The site on this target, a putative pre-16S rRNA nuclease from a Lachnospiraceae bacterium, mixes greasy side chains with charged ones. How can a 73-residue minibinder cover the first without stripping water from the second and leaving them unpartnered?

The target sequence: MNLLGLDYGSVTVGVAGSDGLFLTAQPIEVIRRNRENQLRETCRRIEEIAKERGVNCLVIGYPIHLNESEGDRAKASAEFAEMLRRRTGLTTVLWDERLTTVSAHRILDEAELGYKKKAEVVDKLAAALMLQSFMDRLNSCPEEKRSLLEEIHGREG

The starting binder: QSLEEELKRLRKIAPRMRRFAVKLAKLLEDLGEGEDPEERKELMEAKNSKRRPYLMVNIKIFLIKEQIKEEQQ

All structures and binding outcomes here are computed, not measured in a laboratory. Mutations are in the binder, and each design is made from the running best and compared with it. We begin with the starting binder, which has no reliable placement on the target and so no contacts to name.

## Design 1

Does binding get worse or better with methionine 56 to leucine, in the second helix? Most likely neither, by prediction. Both side chains are hydrophobic, and placement stays uncertain. We keep the starting binder.

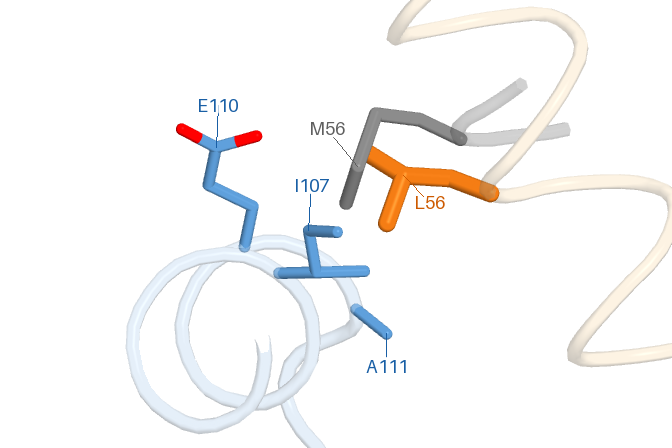
Methionine 56 to leucine near target Ile107, Glu110 and Ala111, with the old side chain gray, the new orange and target residues blue. Only one of the repeated predictions is pictured each time, with dashes for its possible hydrogen bonds; a bond that most other predictions lack is treated as absent in the text.

## Design 2

What would you expect from arginine 18 to phenylalanine in the first helix, with leucine 55 to glutamate and phenylalanine 62 to isoleucine in the second? Predicted binding weakens. Charge and shape change together, and without a dependable pose we cannot single out a cause.

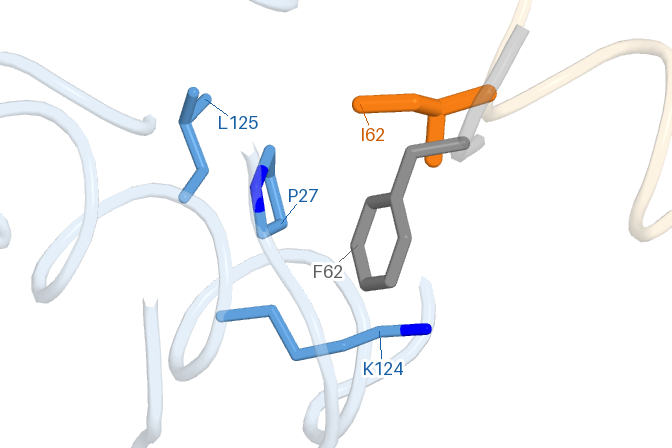
Phenylalanine 62 to isoleucine near target Pro27, Lys124 and Leu125.

## Design 3

Is binding lost with isoleucine 64 to threonine, in the second helix? Yes, it is predicted to decline. Threonine is smaller and more polar, but there are no trustworthy contacts to explain the result.

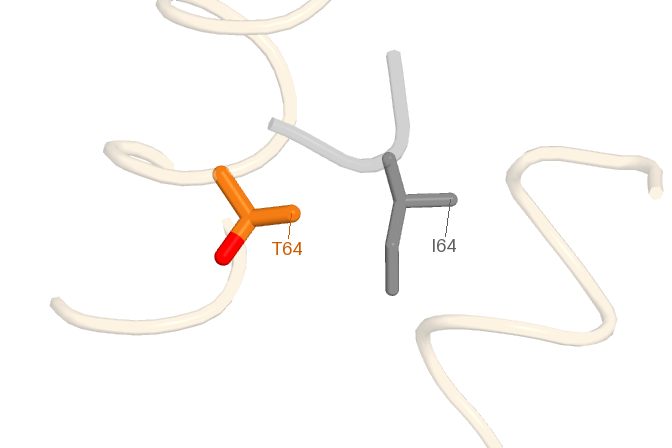
Isoleucine 64 to threonine, with the old binder laid onto the new pose and no target residue close enough to draw.

## Design 4

Take lysine 60 to glycine, also in the second helix: better binder, worse or equivalent? Worse, in the model. The pose remains unresolved, though glycine's flexibility may loosen the helix.

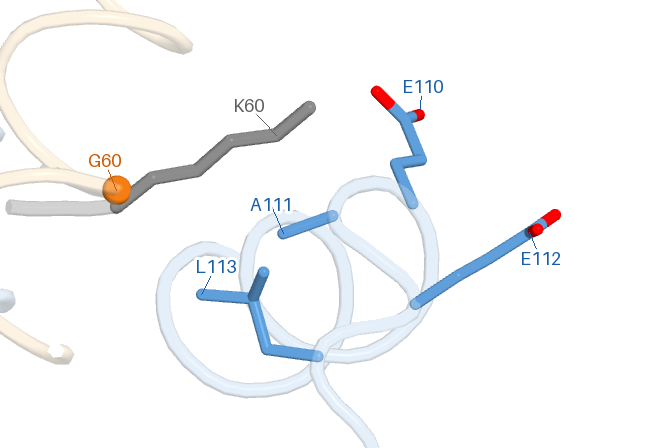
Lysine 60 to glycine near target Glu110, Ala111 and Leu113.

## Design 5

Does isoleucine 64 to aspartate help or hurt binding? It is predicted to hurt, again without a settled pose. Both polar replacements fare worse, suggesting that this position prefers a hydrophobic side chain.

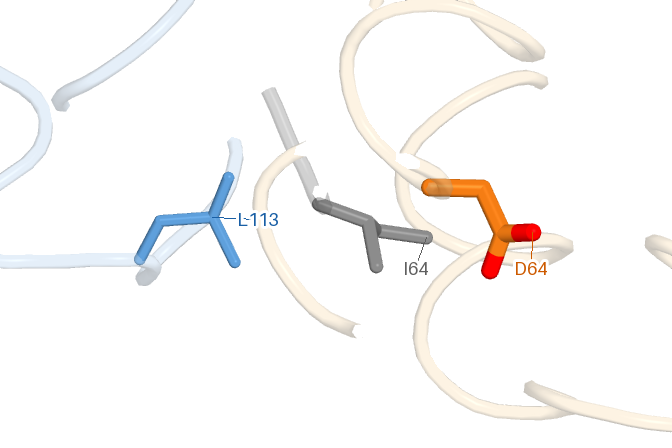
Isoleucine 64 to aspartate near target Leu113.

## Design 6

What, if anything, should alanine 21 to methionine do in the first helix? Probably nothing to predicted binding. The longer side chain brings no convincing placement, and we leave it behind.

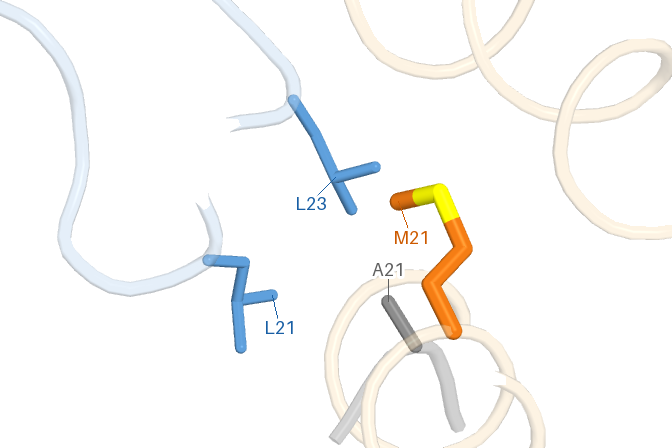
Alanine 21 to methionine near target Leu21 and Leu23.

## Design 7

Do we lose binding with arginine 52 to tyrosine, asparagine 58 to tyrosine and lysine 60 to phenylalanine? Yes, modelled binding falls. Adding these rings to the second helix yields no firm pose, and their effects cannot be separated.

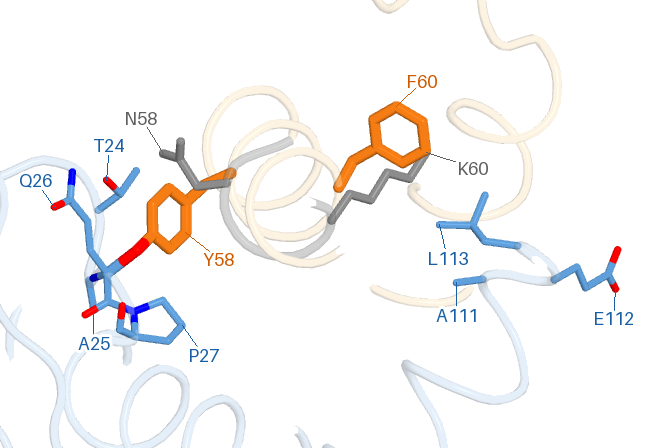
Asparagine 58 to tyrosine and lysine 60 to phenylalanine near target Thr24, Pro27, Ala111 and Leu113.

## Design 8

How would you rate arginine 51 to histidine, tyrosine 54 to phenylalanine and glutamine 67 to glycine, all in the second helix? A worse binder, by prediction. Each alters or removes a hydrogen-bonding group, but we have no reliable contacts to check.

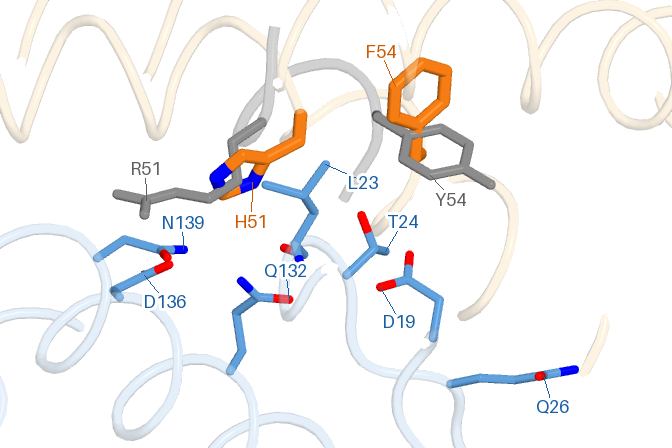
Arginine 51 to histidine and tyrosine 54 to phenylalanine near target Leu23, Thr24 and Asp136.

## Design 9

Is binding worse or better with phenylalanine 62 to tryptophan? The prediction is about the same. The position stays aromatic, the pose stays doubtful, and the starting binder remains the running best.

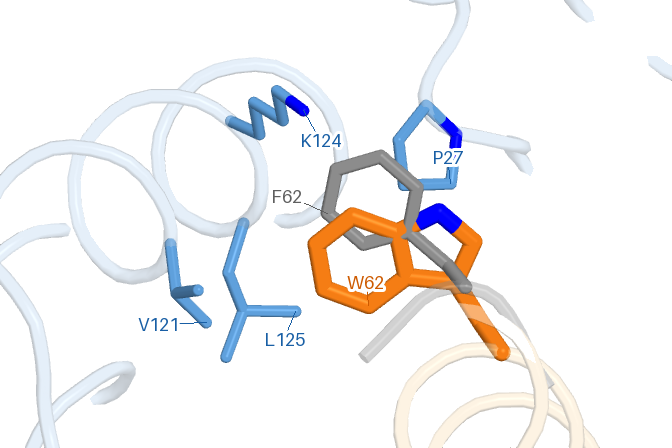
Phenylalanine 62 to tryptophan near target Pro27, Lys124 and Leu125.

## Design 10

What do you expect arginine 52 to methionine to do? Predicted binding strengthens, and this becomes the running best. The binder now has a credible pose, in which Met52 just grazes target Val102. An uncharged side chain may suit that hydrophobic neighbor, though so light a contact explains little.

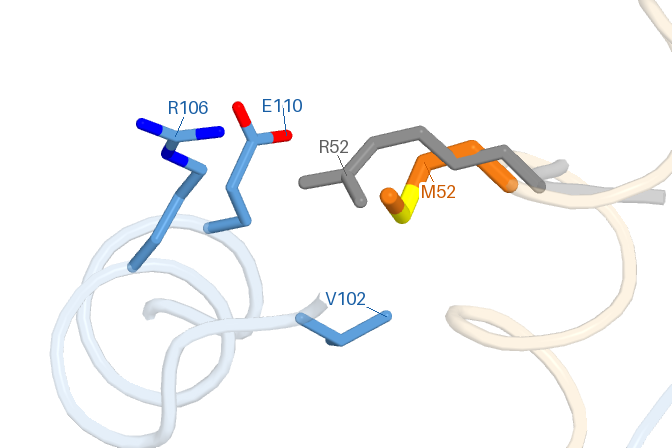
Arginine 52 to methionine near target Val102, Arg106 and Glu110.

## Design 11

Binder Glu66 rests against target Lys124 and forms a salt bridge with it. Is binding lost with glutamate 66 to alanine? Yes, it is predicted to decline, and the pose becomes uncertain again. Alanine cannot pair with lysine's positive charge, so that bridge probably helps hold the second helix in place.

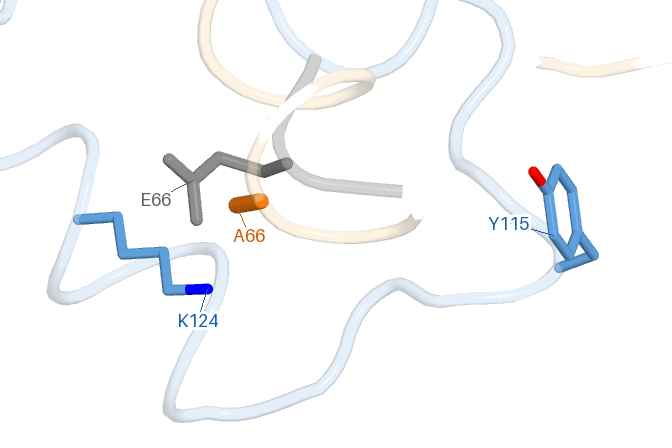
Glutamate 66 to alanine near target Tyr115 and Lys124.

## Design 12

Binder Met56 lies against target Ile107, Glu110 and Ala111. Is methionine 56 to isoleucine better, worse or equivalent? Better, in the model, so we carry it forward with Met52.

Ile56 touches only Glu110, while binder Phe62 gains contact with target Ile28. Perhaps the shorter, branched side chain lets the helix settle differently. Leucine made little difference here, but it was tried before the binder had a clear pose.

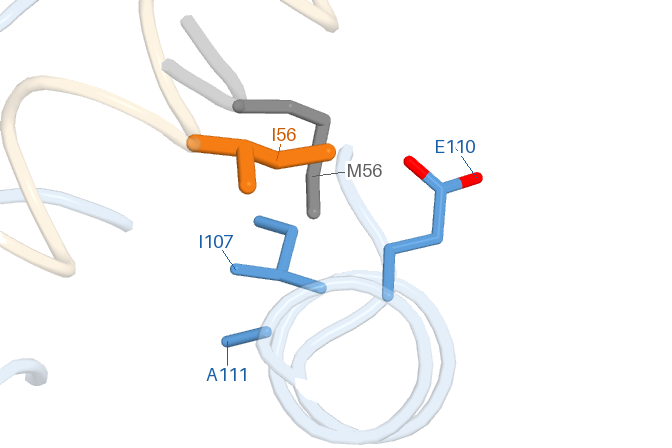
Methionine 56 to isoleucine near target Ile107, Glu110 and Ala111.

## Design 13

Does binding get worse or better with arginine 18 to asparagine, arginine 51 to serine and leucine 63 to arginine? Beforehand, Arg18 touches target Leu21, Arg51 lies against Leu23 and salt-bridges Asp136, and Leu63 meets Val121.

Predicted binding is far worse, with no dependable pose. Serine cannot replace the salt bridge, asparagine shortens the reach, and arginine puts charge beside a valine. Any of these could contribute.

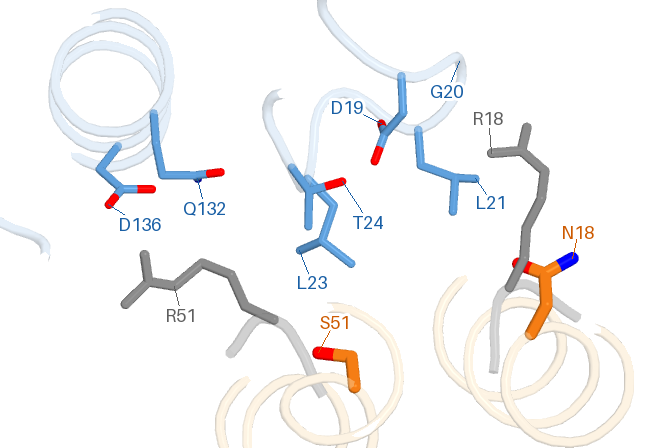
Arginine 51 to serine and arginine 18 to asparagine, laid onto the earlier pose near target Leu21, Leu23 and Asp136.

## Design 14

Binder Leu55 sits against target Thr24 and Gln132. What would you expect of leucine 55 to phenylalanine? Predicted binding weakens.

The ring keeps both neighbors and adds target Ala25, Ile107 and Leu129, but binder Arg18 loses touch with target Leu21. The extra bulk may nudge this particular pose out of line. Touching more of the target need not mean fitting it better.

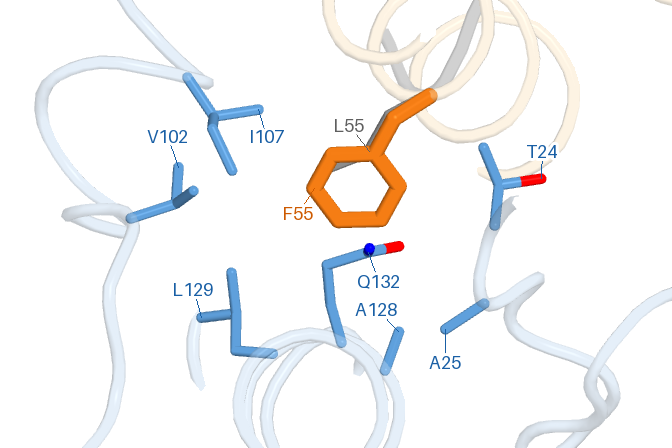
Leucine 55 to phenylalanine near target Thr24, Ala25, Ile107, Leu129 and Gln132.

## Design 15

Is binding lost with arginine 51 to aspartate, lysine 60 to asparagine and glutamate 70 to asparagine? In the running best, Arg51 meets target Leu23 and pairs with Asp136, Lys60 touches Ala111, and Glu70 pairs with Lys124.

Yes, predicted binding drops sharply, and the pose is no longer reliable. Both charge pairs are removed, and Asp51 could repel target Asp136, though we cannot apportion the damage.

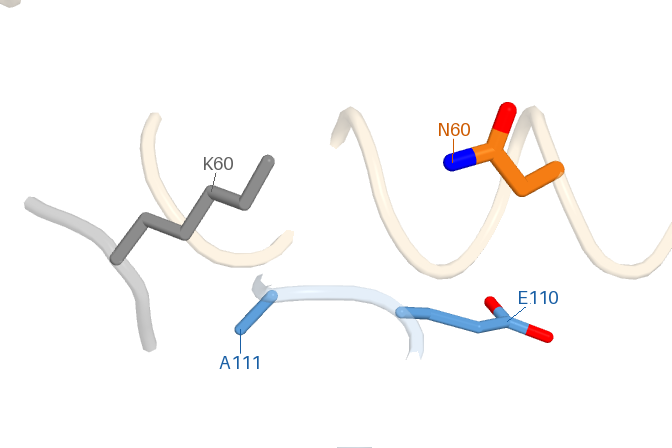
Lysine 60 to asparagine, laid onto the earlier pose near target Glu110 and Ala111.

## Design 16

Binder Phe62 spreads across target Pro27, Ile28, Glu29, Lys124 and Leu125. How do you judge phenylalanine 62 to leucine? A far worse binder, by prediction, with no settled pose.

Leucine is hydrophobic too, so the broad, flat ring probably matters. That fits tryptophan's neutral result and isoleucine's presence in a poorer design, although neither had a clear pose.

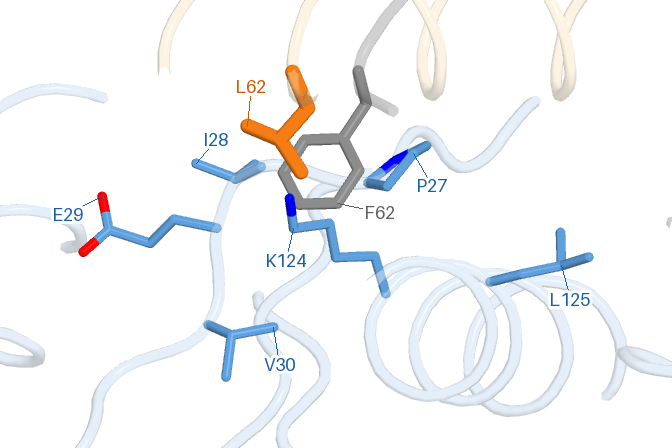
Phenylalanine 62 to leucine near target Pro27, Ile28, Lys124 and Leu125.

## Design 17

Does binding get worse or better with arginine 40 to tyrosine, methionine 52 back to arginine and leucine 55 to phenylalanine? Arg40, in the second helix, has no consistent target contact; Met52 now touches target Val102 and Ile107; Leu55 meets Thr24 and Gln132.

Predicted binding is far better, making this the running best. The pose shifts. Tyr40 rests on target Pro142, Arg52 only brushes Val102, and Phe55 adds Ala25 and Leu129 to leucine's neighbors. Binder Ala21 reaches target Leu23, while Glu33, in the binder's loop, meets Pro142 and salt-bridges Arg146. Binder Val22, Ile56 and Phe62 give up target Leu21, Glu110 and Ile28, respectively.

Aromatic rings stack well on proline, and the shifted pose may accommodate Phe55 better. Yet Phe55 alone was unfavorable and Met52 had helped, so we can credit only the combination.

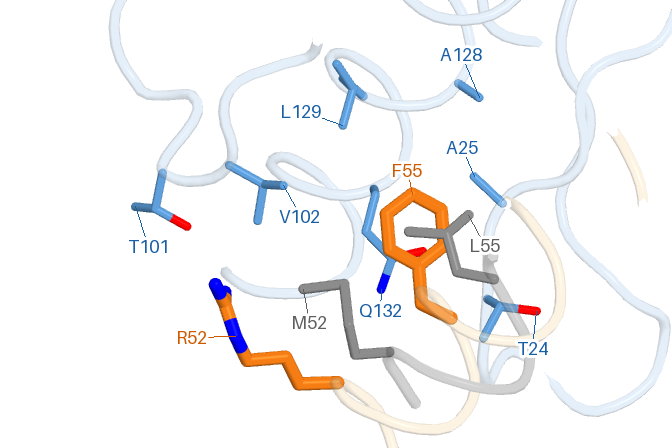
Leucine 55 to phenylalanine and methionine 52 to arginine near target Thr24, Ala25, Val102, Leu129 and Gln132.

## Design 18

What should arginine 51 to glutamine, isoleucine 59 to valine and glutamate 70 to serine do? Arg51 hydrogen-bonds to the backbone of target Leu23, salt-bridges Asp136 and touches Asn139. Ile59 contacts target Pro27, Ile107 and Leu125, and Glu70 now pairs with Lys118.

Predicted binding weakens greatly. Gln51 keeps the backbone bond but offers Asp136 only a neutral hydrogen bond. Val59 retains just Leu125, and Ser70 has no lasting partner. Binder Val22 and Phe55 pick up target Leu21 and Ile107, but Met44 leaves Ser140 and Asn48 leaves Asn139. Lost charge pairs and thinner packing may both contribute.

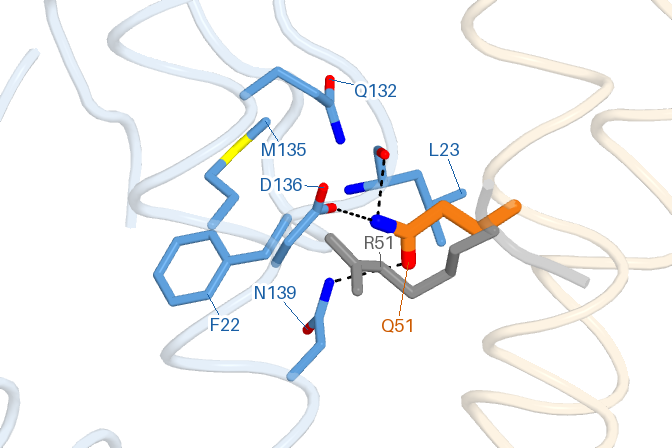
Arginine 51 to glutamine near target Leu23, Asp136 and Asn139.

## What the target asks for

Design 17 is the overall best, with a confidently modelled interface and far better predicted binding than the start. It carries Tyr40, Phe55 and Ile56, with arginine restored at position 52.

Its sequence: QSLEEELKRLRKIAPRMRRFAVKLAKLLEDLGEGEDPEEYKELMEAKNSKRRPYFIVNIKIFLIKEQIKEEQQ

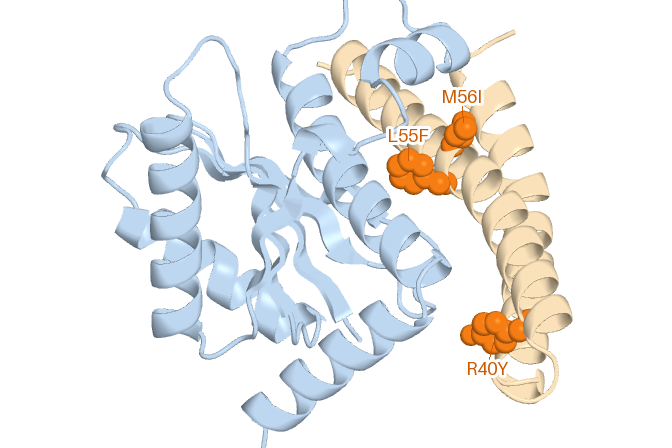
The final complex, with the target pale blue, the binder pale orange and side chains that differ from the start as orange spheres.

The predictions favor a long second helix with a hydrophobic middle: Phe55 against target Ala25 and Leu129, Ile59 against Pro27, Ile107 and Leu125, an aromatic ring at position 62 over Pro27 and Lys124, and Leu63 against Leu108 and Leu113. Isoleucine is favored at position 56, perhaps indirectly, since it ends without a steady contact.

Around that middle, the models favor matched charges: binder Arg51 with target Asp136, Glu66 with Lys124, Glu70 with Lys118 and Glu33 with Arg146. Binder Tyr40 and Met44 cover target Pro142, while Lys47 and Asn48 hydrogen-bond to Asn139. Of these partnerships, only Glu66's was tested by a single mutation.

What should we avoid? The predictions discourage losing the ring at position 62 or the charge at 66, and every design that replaced Arg51 fared worse, though always with other mutations. Glycine at 60 and polar residues at 64 were also unfavorable in the starting binder. Added bulk depends on context, as Phe55 shows, so judge each side chain together with its neighbors and the pose they produce.